Nanobody design against UDP-N-acetylmuramoyl-L-alanyl-D-glutamate--2,6-diaminopimelate ligase

This site posed a problem of mixed chemistry: lysines and glutamates lay among hydrophobic side chains and loop asparagines, so a binder had to bury nonpolar surface while satisfying polar groups. The target was a UDP-N-acetylmuramoyl-L-alanyl-D-glutamate--2,6-diaminopimelate ligase from a bioreactor metagenome, possibly a single domain of it. All structures and binding effects here were computed and would need experimental confirmation.

Target sequence: MLKAKPMVVIDGAHNIDGIKSLKNSISTYFKYNKFILIMGILSDKQVDDMVKVITPEASNIITVTPPSYRAENSSGLVEIIKKYNPNCEAIENYKEAYGKALSYANENDLILICGSLYMVGEMRKVVRNQ

Starting nanobody: QVQLQESGGGLVQAGGSLRLSCAASGSSIANLAVGWYRQAPGKQREFVAISNAQSTYEAGSVKGRFTISRDNAKNTVYLQMNSLEPEDTAVYYCNVFLRFEEYWGQGTQVTVSA

Predicted starting complex, target first:
């Protein structure tokens, strides 16, 4: 947890097992009103399964593109997520993505950032400089 | 801890219309994503449409013909199906995610005759 109000959680979950563990953690140990998700994923066959686990109950989803040649493009990830949560948008600039998430969040809400270790590393810098 | 009950299926001629209902009980769906899927004989279940509190999305294969809507006061989600084609013949299911668990209804049969 990097920030207390709103709560900002950055997690290194980047495969189906990691995403399932993250889901269990936020449902078991975190108190929040609603959650906003920032997500960027490397492309592989687990993408649909991963988004199915974590996206349906997010109030807002912002997709980003991890800095990797294997990344799922942020717009392409929107198309996959829309089957589980239509309230989803792509924002390529990480600072803008975080700013948008903050605009959706009230003090008792959760901002959750996950999906790729590369993206998570860059996002830590963004959150700490705010 | 939510139960879903689909209704409104039936037999209809090509070009006709049906409205499916997905009535929820046990929990409010006001802030939940509720979706429609369908499964034709011998095929995998496929996505049709989804609604949450702010937005809707319909699959490309049904866009313009099917419209999802919700009535939170009745705790119900609807699928309006227009310009039906024989290829729309399937069992239609609704689903919802609550506390990261997936819940499904029992399904309603839609049969479109040529």
């Amino acid at each position: 947890m990097l920030k207390a109000k709103p709560m900002v959680v950055i997690d290194g979950a980047h495969n189906i097992d990691g995403i399932k563990s993250l889901k269990n953690s936020i449902s078991t140990y975190f108190k929040y009103n609603k959650f906003i998700l920032i997500m960027g994923i490397l492309s592989d066959k687990q993408v649909d399964d991963m988004v199915k686990v974590i996206t349906p109950e997010a109030s807002n989803i912002i997709t980003v593109t991890p800095p990797s040649y294997r990344a799922e493009n942020s717009s392409g990830l929107v198309e996959i997520i829309k089957k589980y949560n239509p309230n989803c948008e792509a924002i390529e600039n990480y600072k803008e993505a975080y700013g948008k998430a903050l605009s959706y969040a009230n003090e008792n809400d959760l901002i959750l950032i996950c999906g790729s270790l590369y993206m998570v590393g860059e996002m830590r810098k963004v959150v700490r400089n705010q | 801890q939510v139960q879903l009950q689909e209704s409104g299926g039936g037999l209809v001629q090509a070009g006709g219309s049906l409205r499916l209902s997905c009535a929820a009980s046990g929990s409010s769906i006001a802030n939940l994503a509720v979706g429609w899927y369908r499964q034709a004989p011998g095929k995998q279940r496929e996505f049709v449409a989804i609604s949450n509190a702010q937005s809707t999305y319909e699959a490309g294969s049904v866009k313009g013909r099917f419209t999802i809507s919700r009535d939170n006061a009745k705790n119900t989600v609807y699928l309006q199906m227009n310009s039906l084609e024989p290829e729309d013949t399937a069992v239609y299911y609704c689903n919802v995610f609550l506390r990261f668990e997936e819940y499904w209804g029992q399904g309603t049969q839609v049969t479109v005759s040529a």

Numbering ran sequentially along each chain, without an antibody scheme. Each candidate was an edit to the current lead, initially the starting nanobody.

Adding Ser55Tyr to the binder was predicted to make binding much weaker. The serine in CDR2 had rested against target Pro86, whereas the tyrosine candidate could not be placed reliably on the target. An aromatic ring may have been too bulky beside this loop.

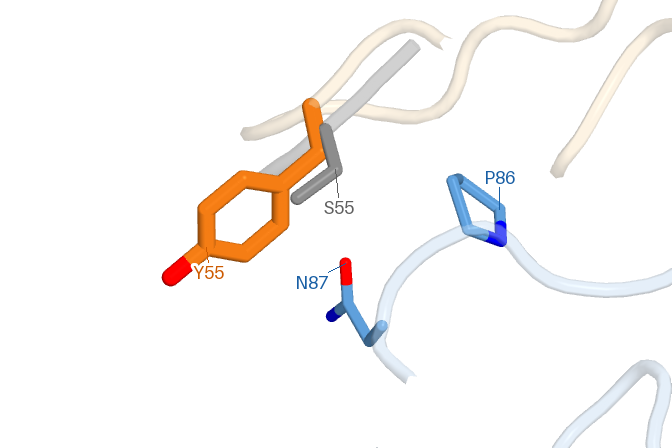
Ser55Tyr near target Pro86 and Asn87, with the old side chain gray, the new one orange and target residues blue. The close-ups each come from a single predicted structure, whose polar contacts are dashed; the description keeps to bonds found in a majority of the models.

Ile50Gln was expected to lower affinity sharply. This CDR2 isoleucine had lain against target Lys83, Tyr84 and Pro86, and glutamine left the binding mode uncertain. A polar amide was probably a poor match for the carbon-rich surface of those residues.

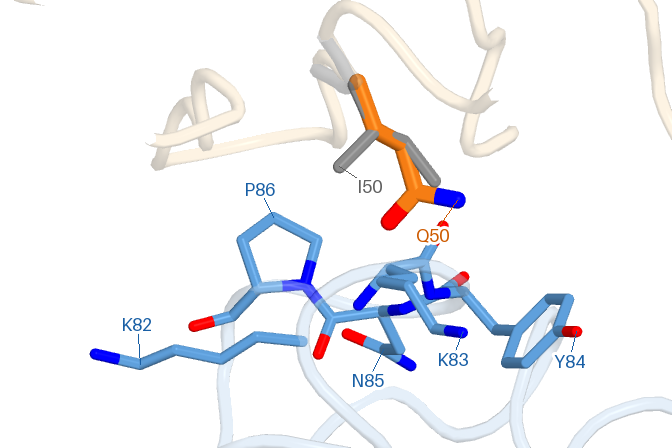
Ile50Gln, laid onto the earlier design's pose, near target Lys83, Tyr84 and Pro86.

Ala33Pro greatly weakened predicted affinity. The CDR1 alanine had only grazed target Pro56 and Tyr84, and no dependable complex emerged with proline. So light a contact explained little, although proline may have crowded the spot or distorted the binder's backbone.

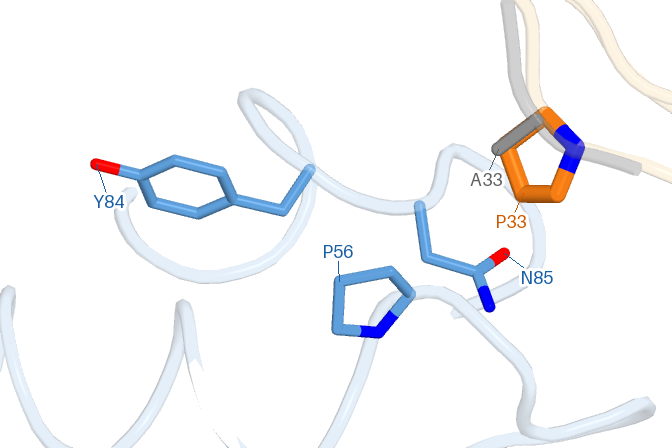
Ala33Pro near target Pro56, Tyr84 and Asn85.

Tyr57Ser was computed to be strongly unfavorable. The CDR2 tyrosine had leaned on target Lys82, and with serine the model settled on no clear arrangement. Serine retained a hydroxyl but presumably lacked the reach and surface to cover the lysine's aliphatic chain.

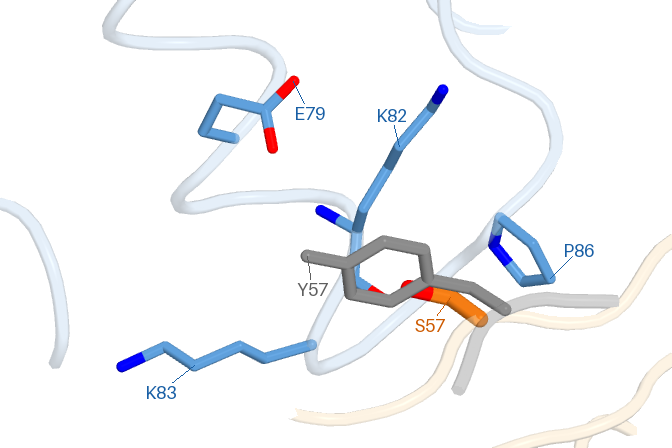
Tyr57Ser near target Glu79, Lys82 and Lys83.

With Tyr57Val, the binder fell far below the current lead in predicted binding. The contact with target Lys82 again gave way to an uncertain placement. Hydrophobicity alone seemed insufficient, as short, branched valine could not supply a ring's length or flat face.

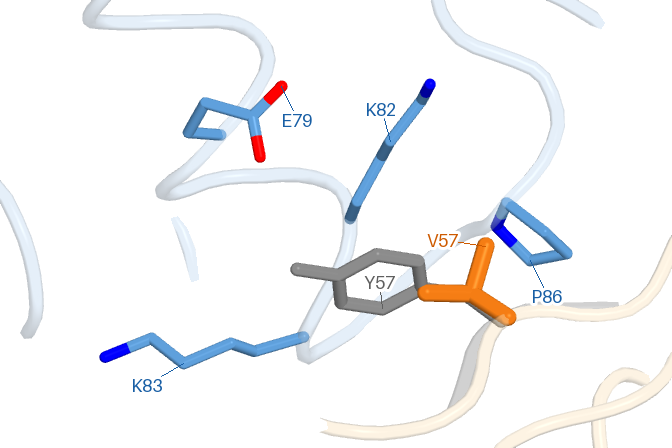
Tyr57Val near target Glu79, Lys82 and Lys83.

Introducing Asn52Asp was expected to make binding far weaker. The CDR2 asparagine had hydrogen-bonded to target Asn85 and touched Pro86, but the aspartate candidate had no trustworthy docking. Aspartate kept the shape while trading a hydrogen-bond donor for a negative charge, either of which could have mattered.

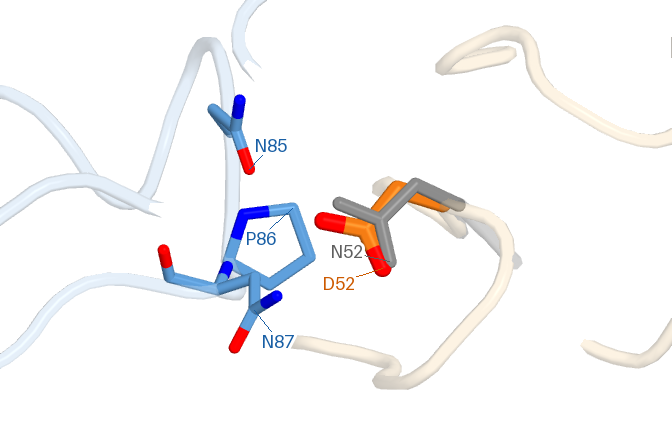
Asn52Asp, laid onto the earlier design's pose, near target Asn85, Pro86 and Asn87.

Asn52His was expected to leave affinity about intact. Histidine kept the hydrogen bond to target Asn85 and the Pro86 contact, lay against Ser59 and Asn85, and bonded to Asn87, while binder Gln54 lost its own bond to Asn87. The gains and loss may have cancelled. Unlike aspartate, histidine could still donate a hydrogen bond. The edit was not kept.

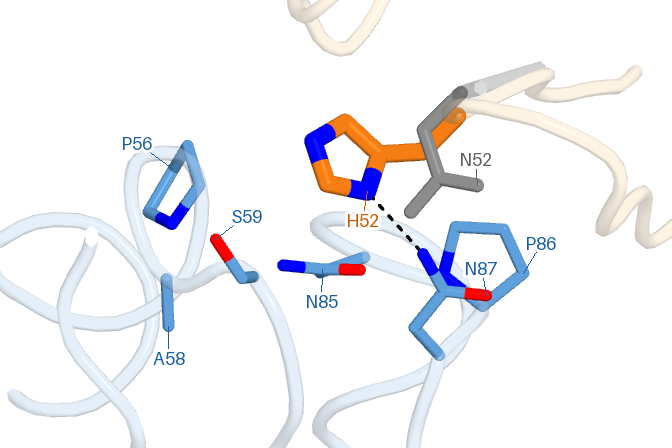
Asn52His near target Ser59, Asn85, Pro86 and Asn87.

Gln54Glu markedly weakened modelled affinity. The CDR2 glutamine had hydrogen-bonded to target Asn87, and glutamate yielded no convincing complex. In this background, replacing the amide with a carboxylate may have unsettled the polar contacts along the target loop.

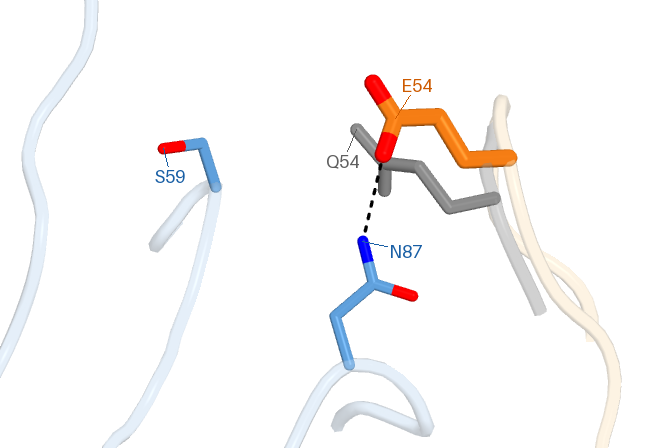
Gln54Glu near target Ser59 and Asn87.

Gln54Gly was highly unfavorable in the predictions. It removed the side chain at a position that had bonded to target Asn87, and the binder's placement became unreliable. Both the missing polar group and a more flexible CDR2 could have contributed.

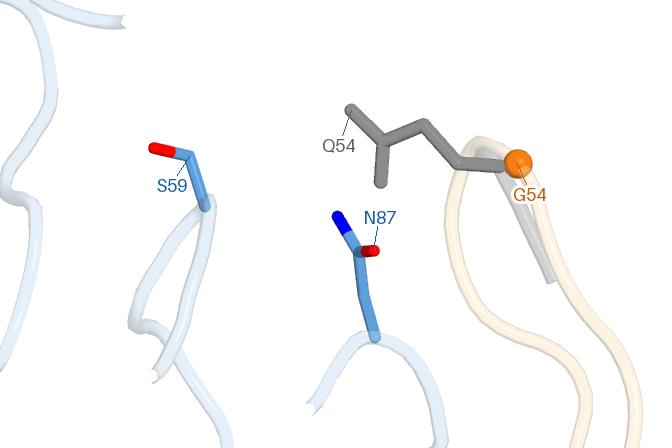
Gln54Gly, laid onto the earlier design's pose, near target Ser59 and Asn87.

With Ala33Ile, the binder was predicted to underperform the current lead by a wide margin. Alanine's faint contact with target Pro56 and Tyr84 gave way to an unresolved binding mode. Together with the proline result, this suggested little room for a larger residue.

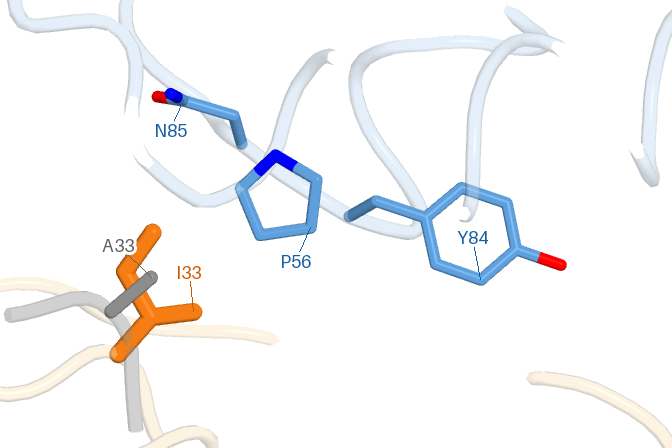
Ala33Ile near target Pro56, Tyr84 and Asn85.

Adding Phe100Trp was predicted to make binding tighter. The CDR3 phenylalanine had contacted target Lys23, Ser27 and Phe35, with a backbone hydrogen bond to Glu57. Tryptophan kept these and also lay against Ile26, Ile54 and Glu57, so the larger indole probably filled this partly hydrophobic pocket better. Binder Ile50 lost touch with target Lys83, and binder Asn52 lost its bond to Asn85. This candidate became the current lead.

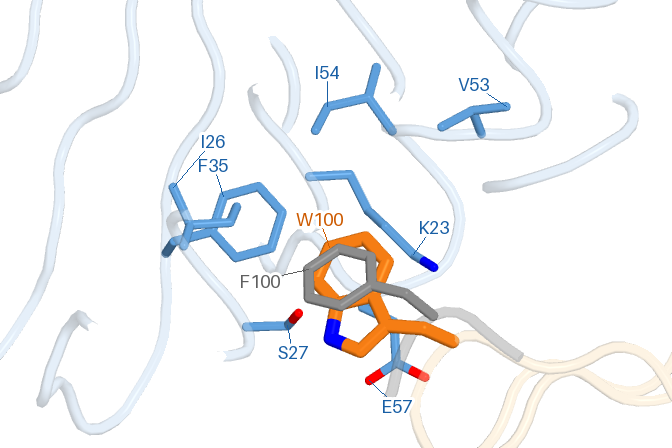
Phe100Trp near target Lys23, Ile26, Ser27, Phe35, Ile54 and Glu57.

Tyr57Gly was expected to lower affinity severely. In the current lead, the tyrosine hydrogen-bonded to target Glu79 as well as covering Lys82, whereas the glycine candidate could not be positioned with any certainty. As with serine and valine, losing the long aromatic side chain was the likely cause.

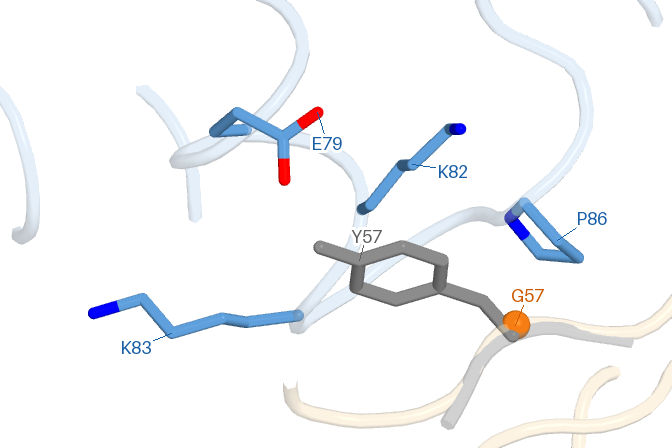
Tyr57Gly near target Glu79, Lys82 and Lys83.

Phe97Gly substantially weakened predicted affinity. The CDR3 phenylalanine had sat against target Lys52 and Pro56, and no credible complex formed without it. Glycine probably left a cavity over these nonpolar surfaces and may also have loosened the loop.

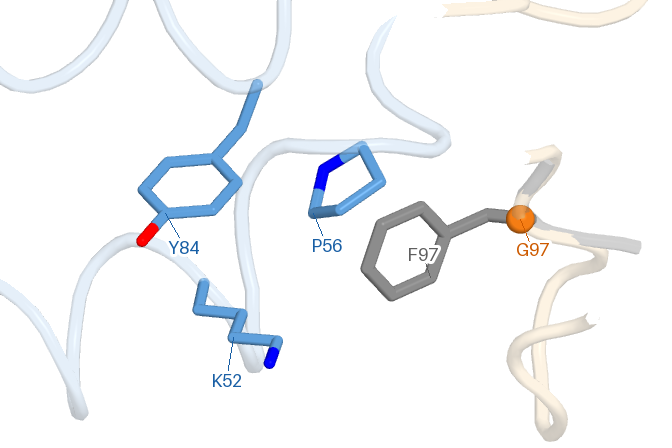
Phe97Gly, laid onto the earlier design's pose, near target Lys52, Pro56 and Tyr84.

Ser55Asn was computed to be favorable. Serine in the current lead touched target Pro86 and hydrogen-bonded to Asn87, and asparagine did the same, so the contacts did not explain the gain. The amide may have offered better bonding geometry without tyrosine's bulk. The edit was carried forward alongside Phe100Trp.

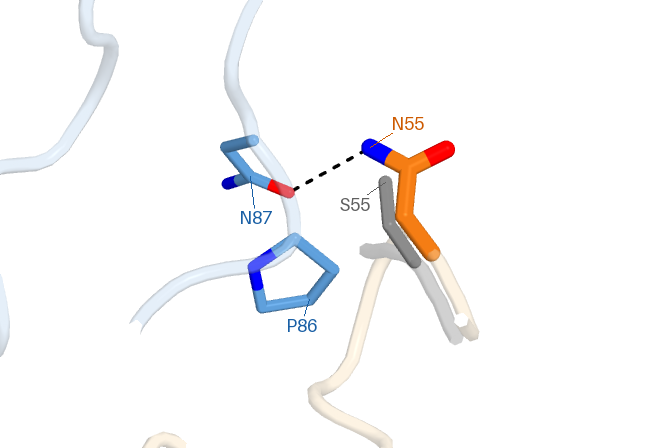
Ser55Asn near target Pro86 and Asn87.

With Gln54Glu, now in the presence of Asn55 and Trp100, the binder was predicted to perform like the current lead. Glutamate retained glutamine's hydrogen bond to target Asn87. A better-anchored interface may have absorbed an edit that had been costly earlier, though neither retained edit could be singled out as the reason. Gln54 stayed.

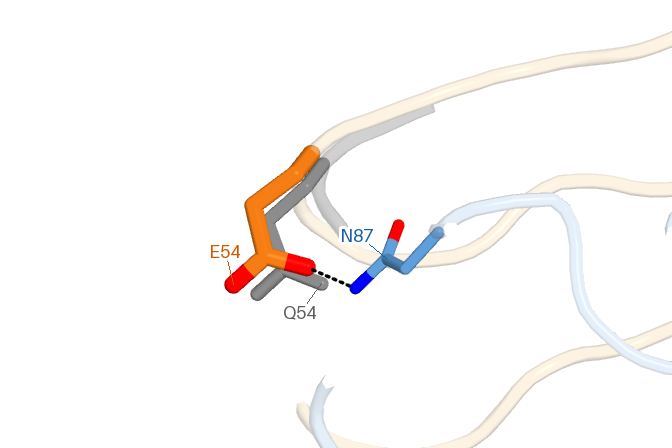
Gln54Glu near target Asn87.

Introducing the reversion Trp100Phe was expected to make binding much weaker. Phenylalanine kept the contacts with target Lys23, Ser27 and Glu57, including the backbone hydrogen bond, but no longer reached Ile26, Phe35 or Ile54. This supported the inference that the indole's value lay in reaching those hydrophobic residues.

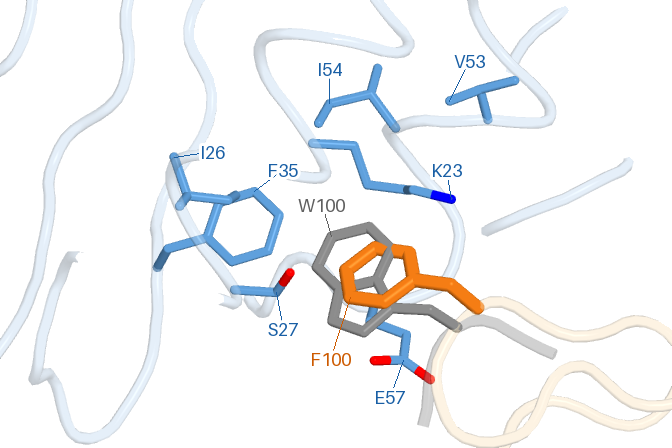
Trp100Phe near target Lys23, Ile26, Ser27, Phe35, Ile54 and Glu57.

Asn55Gly was expected to lower affinity. Asparagine had rested on target Pro86 and bonded to Asn87, while glycine merely brushed them. Binder Asn52 switched its hydrogen bond from target Asn87 to Asn85, binder Gln54 settled against Asn87, and binder Phe97 gained contact with target Tyr84. These adjustments apparently did not make up for the missing side chain.

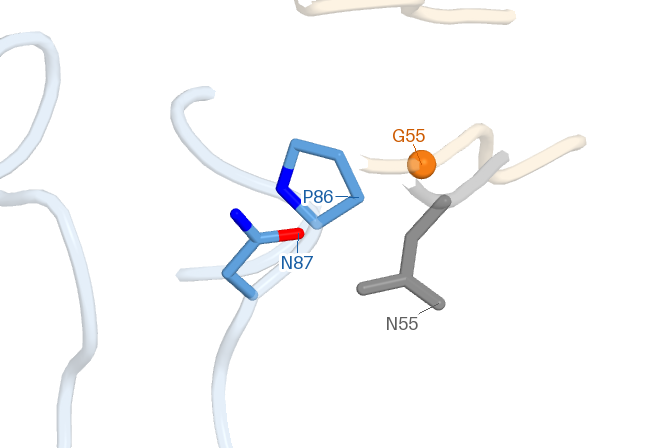
Asn55Gly near target Pro86 and Asn87.

Glu102Gln left predicted affinity essentially as it was. The CDR3 glutamate's salt bridge with target Lys52 became a hydrogen bond, suggesting that a neutral polar partner served this lysine about equally well. The edit was not kept.

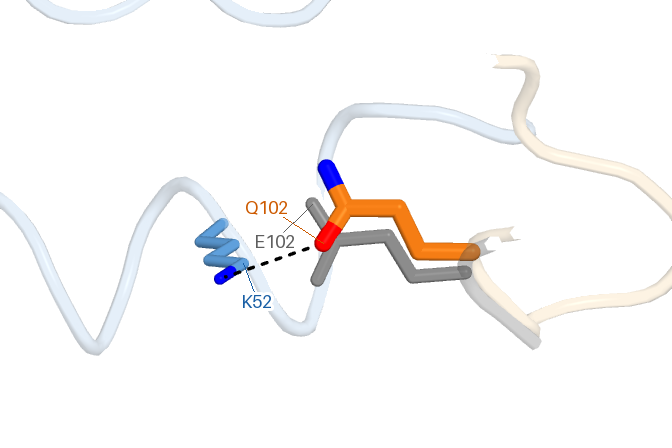
Glu102Gln near target Lys52.

The best design overall carried Ser55Asn + Phe100Trp. Its predicted binding was far better than that of the starting nanobody, and its interface was modelled with confidence.

Final nanobody: QVQLQESGGGLVQAGGSLRLSCAASGSSIANLAVGWYRQAPGKQREFVAISNAQNTYEAGSVKGRFTISRDNAKNTVYLQMNSLEPEDTAVYYCNVFLRWEEYWGQGTQVTVSA

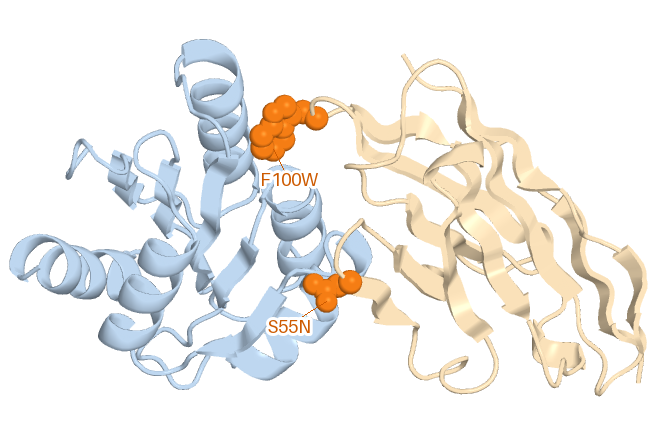
The whole final complex, with the target pale blue, the binder pale orange and the side chains changed by Ser55Asn + Phe100Trp as orange spheres.

For this target, the predictions favored large nonpolar side chains at the main packing positions. In CDR3, these were tryptophan at 100, reaching target Ile26, Phe35 and Ile54, and phenylalanine at 97, over target Lys52 and Pro56. In CDR2, they were isoleucine at 50, against target Tyr84 and Pro86, and tyrosine at 57, spanning target Glu79 and Lys82. Binder Phe47 also met target Lys83, and the binder's backbone at 99 and 100 bonded to target Glu57, but neither interaction was tested directly.

Along the target loop from Asn85 to Asn87, the predictions favored hydrogen-bonding side chains: asparagine at binder position 55, asparagine or histidine at 52, and glutamine at 54, where glutamate was tolerated only in the improved background. Either glutamate or glutamine at 102 suited target Lys52. The changes to avoid, by these predictions, were shrinking positions 57, 97 or 100, replacing Ala33 with proline or isoleucine, and placing glutamine at 50, aspartate at 52, glycine at 54 or 55, or tyrosine at 55.